# Designing a helical minibinder for a DNA-deoxyinosine glycosylase

A surface built mostly from loops poses an awkward chemical problem. Exposed backbone and charged side chains are already well served by water, so a binder must replace the hydrogen bonds it displaces while covering whatever nonpolar surface is available. The site on this DNA-deoxyinosine glycosylase from Pseudomonadota was of that kind, and the binder was a 65-residue minibinder with two helices.

Target sequence: MVVFVSGCGYFVTRRTEMIKSFAPVIDENTRILILGTMPGVASLLANEYYGHKQNAFWKIMSLCFNNGREWVDYAEKIRCLRAHGVGLWDNLKSCCRKGSLDSDIKSPEPNDIAGLLQKYPGVKKILFNGRKSYEFFKKYHAPLLEICETEIMPSTSPANATISREEKYRQWSRALGCCR

Starting binder sequence: MSRRELEDLDDRTEDYFGALMMDVLLEYLAAPDRGSPEAEADLYRRVDELQDAEEPAAEARRRAQ

All structures and binding effects here were computed, not measured, and may be mistaken. Every mutation was made in the binder, on the running best, which was initially the starting design.

## Design 1

With E14R, D48L and Q51M, predicted affinity fell sharply, and no reliable bound structure emerged. E14 had rested against target A159, D48 had formed a salt bridge with target K53, and Q51 had touched target H52 and K53. Leucine cannot pair with lysine, and arginine added positive charge toward a basic site, but neither effect was isolated.

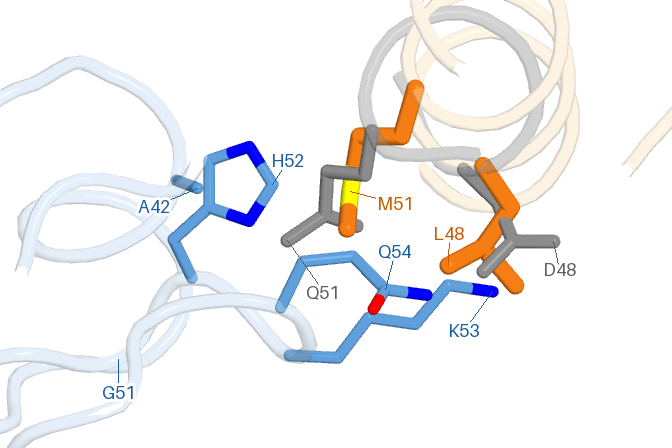
Q51M and D48L overlaid on the earlier pose near target H52 and K53, with old side chains gray, new ones orange and target residues blue. In every panel, a dashed line is a polar contact in that particular model; the discussion ignores those that don't recur across predictions.

## Design 2

D23L with E54D was predicted to be severely damaging, leaving the binder's placement uncertain. D23 had only grazed target S100, whereas E54 had hydrogen-bonded to target H52 and lain against P158. Aspartate keeps the charge but is one carbon shorter, so it may have fallen short of the histidine.

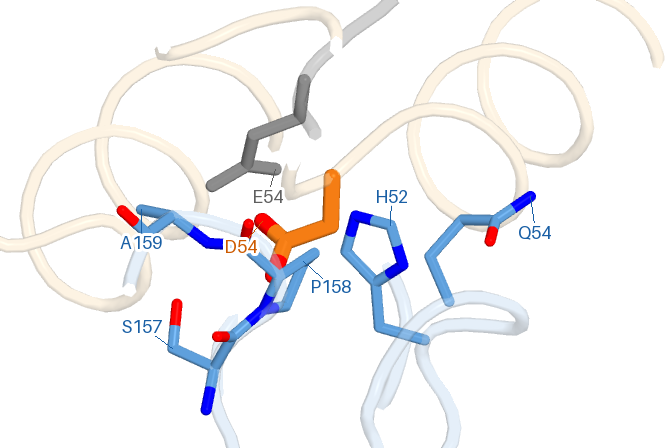
E54D overlaid on the earlier pose near target H52 and P158.

## Design 3

Y44F alone greatly reduced predicted binding, and the complex could not be modelled with confidence. Y44, in the second helix, had packed against target L45. Phenylalanine keeps the ring and lacks only the hydroxyl, so this contact did not explain the loss.

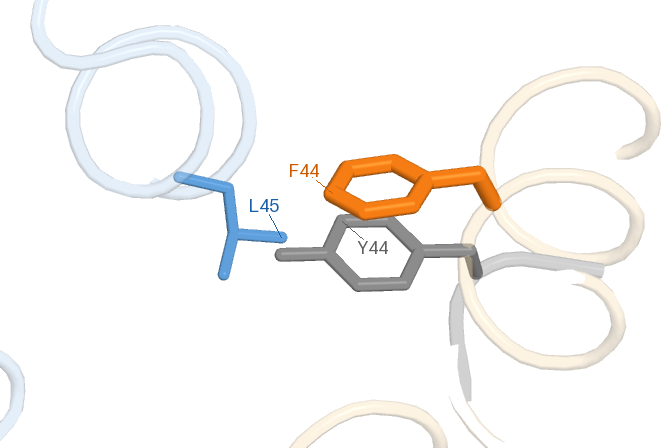
Y44F beside target L45.

## Design 4

L26P sent computed binding far down, with no dependable pose. L26 had leaned on target E17. Proline has no backbone NH to donate, and it probably distorted the first helix.

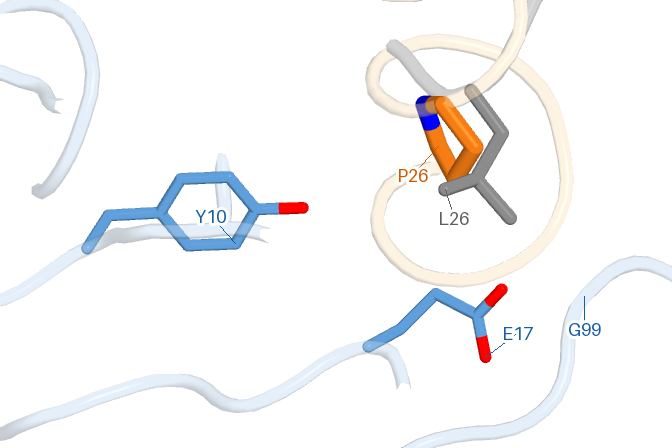
L26P overlaid on the earlier pose near target Y10 and E17.

## Design 5

The pair R4N and E14P was computed to be highly unfavorable and gave no credible complex. R4 had sat near the like charge of target R131, so removing it might have helped. Any such benefit was probably outweighed by a mid-helix proline where E14 had met target A159.

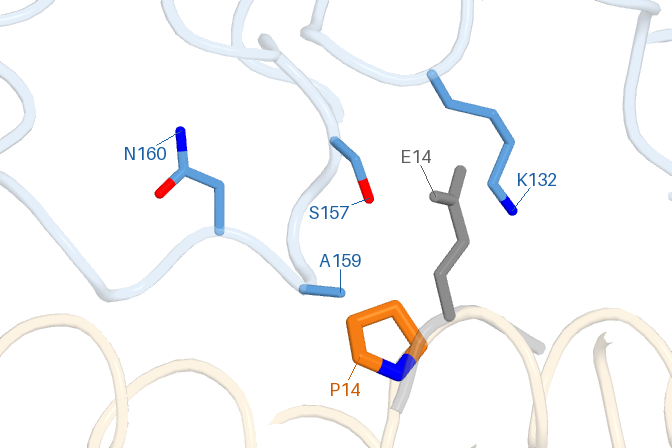
E14P overlaid on the earlier pose near target K132 and A159.

## Design 6

V47T raised predicted affinity, and this design became the running best. V47 had scarcely reached target L45, while the similarly shaped threonine packed against it. Further along the second helix, Q51 gained a hydrogen bond to the backbone of target K53, and the backbones of D52 and E55 bonded to target Q54. The gain may have come from a small reseating of the helix.

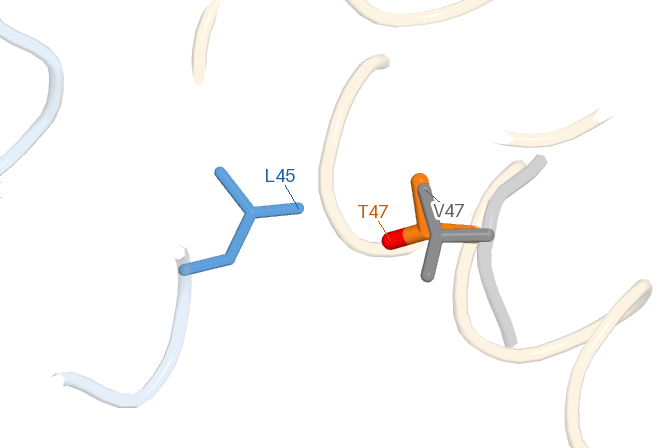
V47T beside target L45.

## Design 7

Predicted binding was much reduced by D15L with R62K, and no trustworthy pose remained. D15 had formed a salt bridge with target K132, which leucine cannot do. R62 had lain along target A161 and T162 and hydrogen-bonded to the latter, an arrangement the shorter lysine might not reproduce.

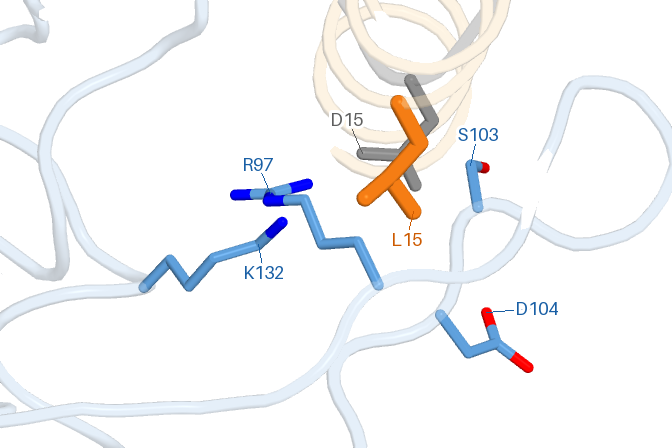
D15L overlaid on the earlier pose near target S103 and K132.

## Design 8

E7V, D10E and D52K together were predicted to be very damaging, with the binding mode left unresolved. E7 had paired with target R131 and D52 with target K53, while D10 had hydrogen-bonded to target T162 and the A161 backbone. The mutations removed one acid, lengthened another and reversed the charge of a third, and any of these could have been responsible.

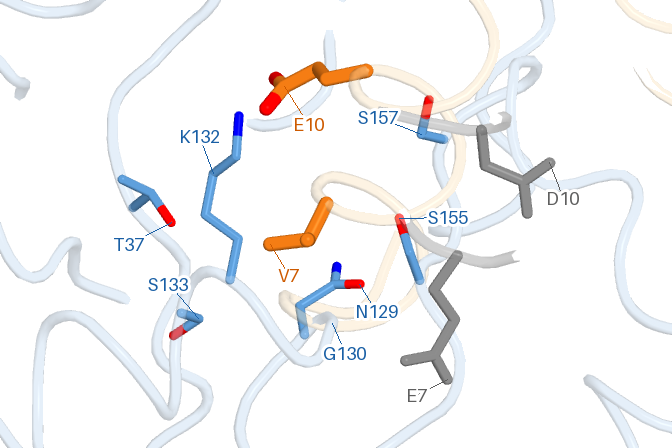
D10E and E7V overlaid on the earlier pose near target K132, S155 and S157.

## Design 9

Under T13A and L25V, computed binding dropped steeply and no convincing complex formed. T13 had touched target A159, and L25 had packed against target Y10. Both replacements were smaller and may have left gaps; valine is also less suited to a helix than leucine.

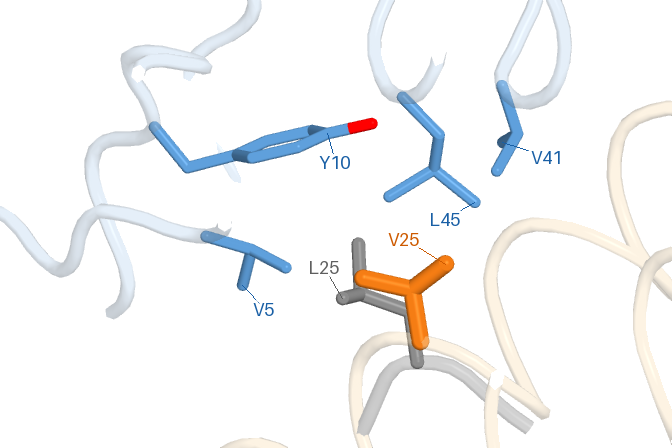
L25V overlaid on the earlier pose near target Y10 and V41.

## Design 10

Y44F, now alongside T47, was computed to be strongly unfavorable, again without a reliable pose. Here Y44 had packed against target V5 and L45 and hydrogen-bonded to the L45 backbone. Losing the hydroxyl was a tempting explanation, but Design 3 had fared as badly with no such bond to lose.

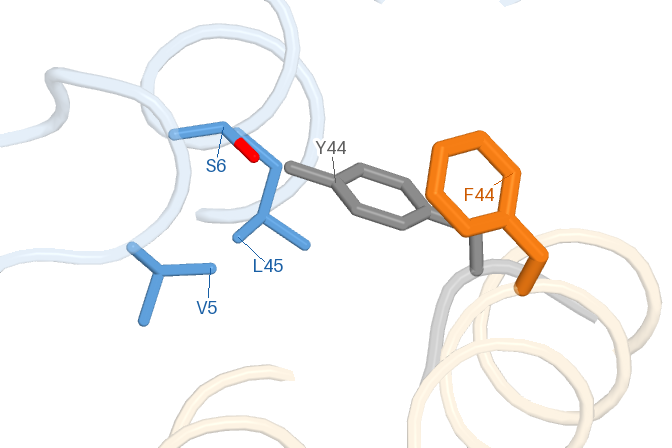
Y44F overlaid on the earlier pose near target V5 and L45.

## Design 11

Y44S with D48Q caused a large fall in predicted affinity and left the docking uncertain. Serine gave up the ring that had covered target V5 and L45, whereas D48 had only brushed target K53 in the running best. Lost nonpolar packing was the likelier cause, though it was not tested separately.

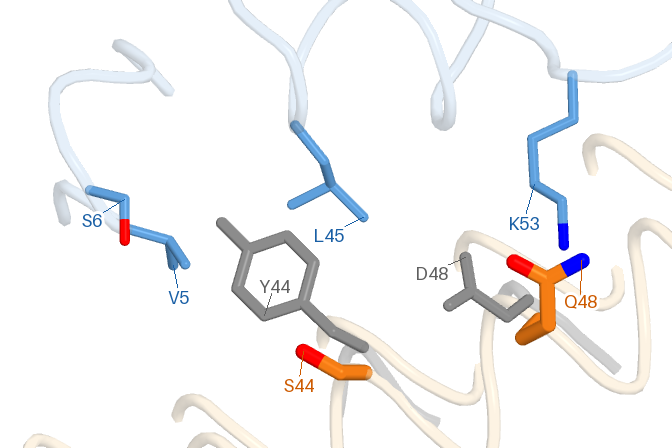
Y44S and D48Q overlaid on the earlier pose near target V5, L45 and K53.

## Design 12

With D15S and D23S, predicted binding was heavily reduced, and the binder found no well-defined position. D15 had paired with target K132, and D23 had by now formed a hydrogen bond with target S100. Serine is polar, but it probably lacked the charge and reach for these jobs.

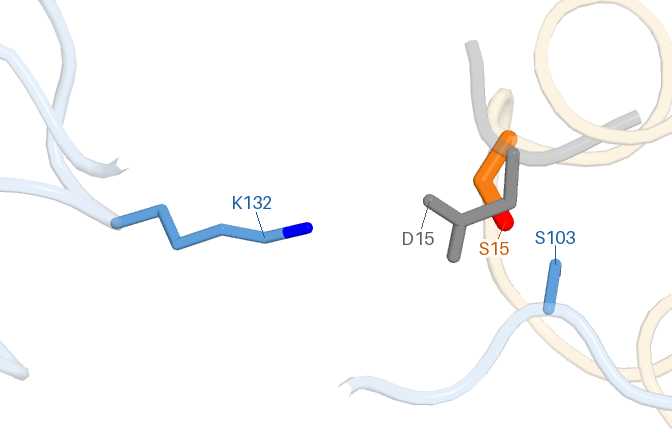
D15S overlaid on the earlier pose near target S103 and K132.

## Design 13

G18E, Y44F and A58V were together predicted to be advantageous, and all were carried forward. G18 had hardly touched target V41; E18 packed against target G40 and V41 and hydrogen-bonded to the V41 backbone. V58 extended the alanine's contact with target A159 to A161. F44 kept target L45 but lost V5 and the backbone hydrogen bond.

Elsewhere, M22 and D23 reached target G99 and L25 reached target V41, while R62 stopped packing against target T162. The new contacts at 18 and 58 may have compensated for Y44F, which had twice been damaging alone in the predictions. Evidently the tyrosine hydroxyl was not indispensable.

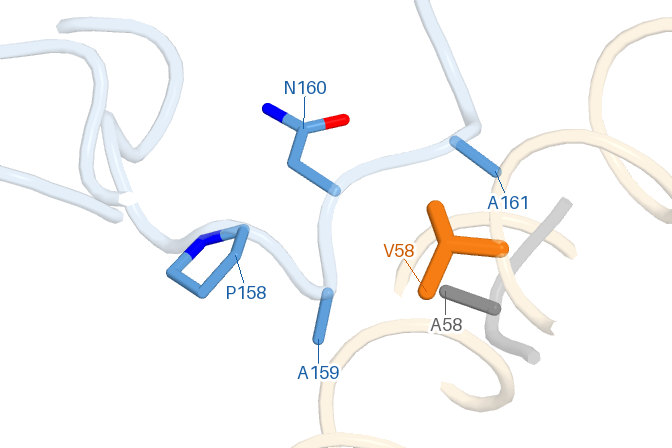
A58V near target A159 and A161.

## Design 14

Computed binding went up with T47V and E59L, giving a new running best. The restored valine touched target A42 as well as L45, where threonine had met only L45. E59 had held no lasting contact, and L59 just brushed target A161. R62 gained a hydrogen bond to target T162, and E18 lost its packing against target V41. Since this reversed the mutation of Design 6, the preference at 47 may have depended on context, or L59 may have supplied the gain.

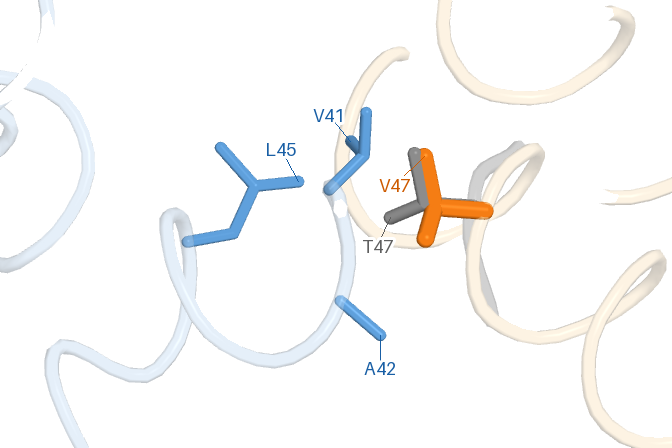
T47V near target A42 and L45.

## Design 15

E7Y with D48W lowered predicted affinity, and the binder adopted a different pose. E7 had rested on target T162, but Y7 found no steady partner. D48 had formed a salt bridge with target K53, whereas W48 lay against target A56, K59 and R165. The bulky ring's new contacts apparently did not repay the disruption.

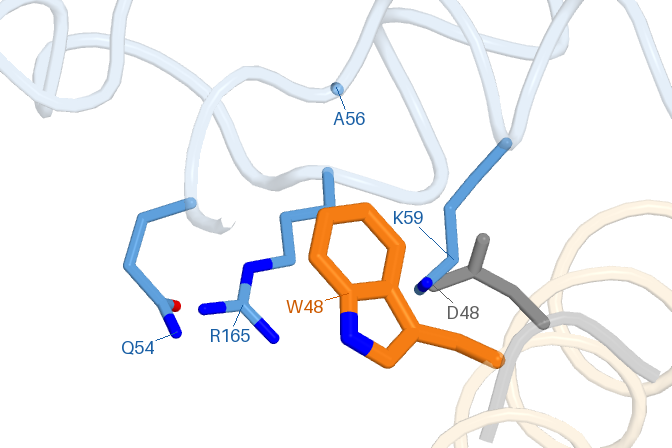
D48W near target A56, K59 and R165, with the old binder laid onto the new pose.

## Design 16

E14I with E40A was computed to be markedly unfavorable. In the running best, E14 had a salt bridge with target K132, a hydrogen bond to S157 and packing against A159. Isoleucine still touched target S157 and A159 but made neither polar interaction. A40 also lost the contact E40 had made with target V2, so the cost could have been shared.

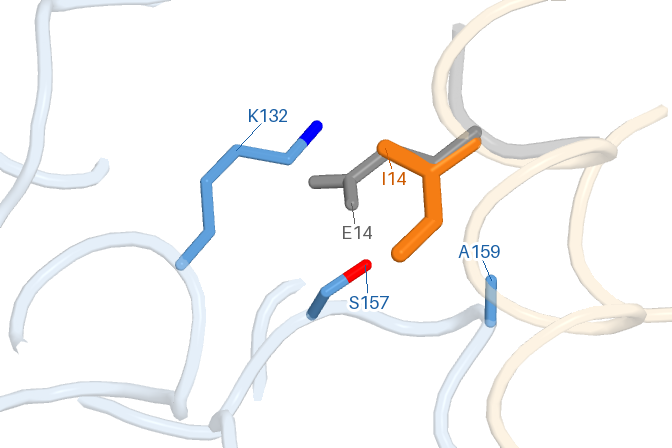
E14I near target K132, S157 and A159.

## Design 17

D15Y alone reduced predicted binding. Tyrosine packed against target K132 where aspartate had formed a salt bridge. New contacts, from E18 to target R97 and from L29 and R34 to target V3, did not make up the difference. Together with the leucine and serine designs, this suggested that position 15 needed its negative charge.

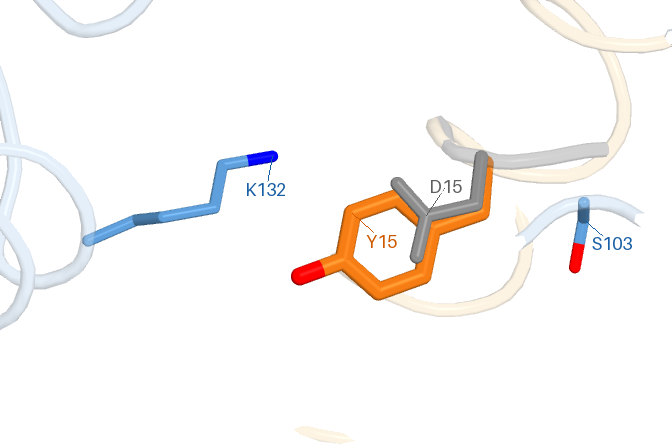
D15Y near target S103 and K132.

## Design 18

R3S left predicted binding essentially unchanged and was not kept. R3 had packed against target T162, which serine barely reached, and D10 lost its hydrogen bonds to that threonine. These particular contacts therefore seemed dispensable in this setting.

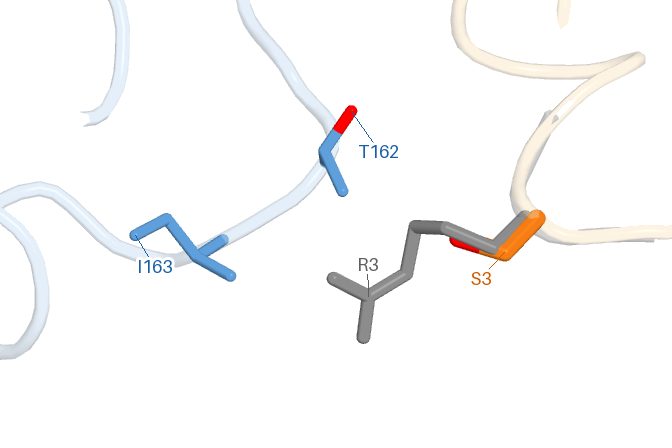
R3S near target T162 and I163.

## What the predictions favor

Design 14 was the best overall, with a confidently modelled interface and far better predicted binding than the start. It carried G18E, Y44F, A58V and E59L, with position 47 back at valine.

Final binder sequence: MSRRELEDLDDRTEDYFEALMMDVLLEYLAAPDRGSPEAEADLFRRVDELQDAEEPAVLARRRAQ

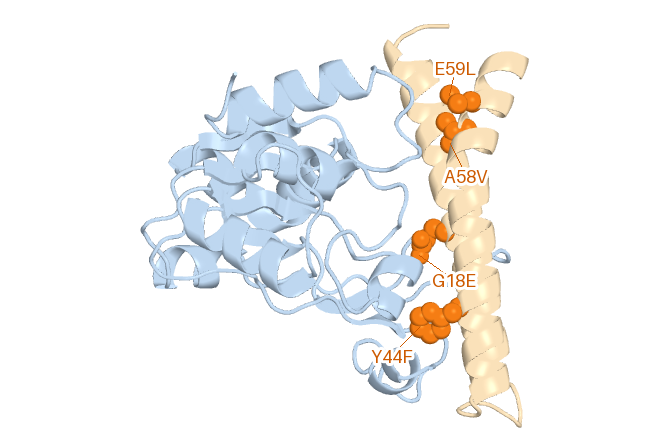
The final complex, with the target pale blue, the binder pale orange and side chains that differ from the start as orange spheres.

The predictions favored acids facing the target's lysines: binder D15 and E14 at target K132, and binder D48 and D52 at target K53. The evidence was clearest for D15, the only one of these mutated alone.

The favored design also supplied polar partners for the target's loops. Binder D10 and R62 bonded to target A161 and T162, E18 to the target V41 backbone, D23 to target S100, and Q51 and E54 to the target's H52–Q54 stretch. Nonpolar side chains covered the rest, with binder M21, M22 and L25 on target V41, L43, F44 and V47 on target L45, and V58 on target A159.

The predictions argued against prolines in the first helix, against swapping interface acids for neutral or basic residues and, less directly, against shrinking the side chains at 25 and 44. Even conservative mutations needed judging in context, since Y44F was disfavored alone yet belonged to the best design.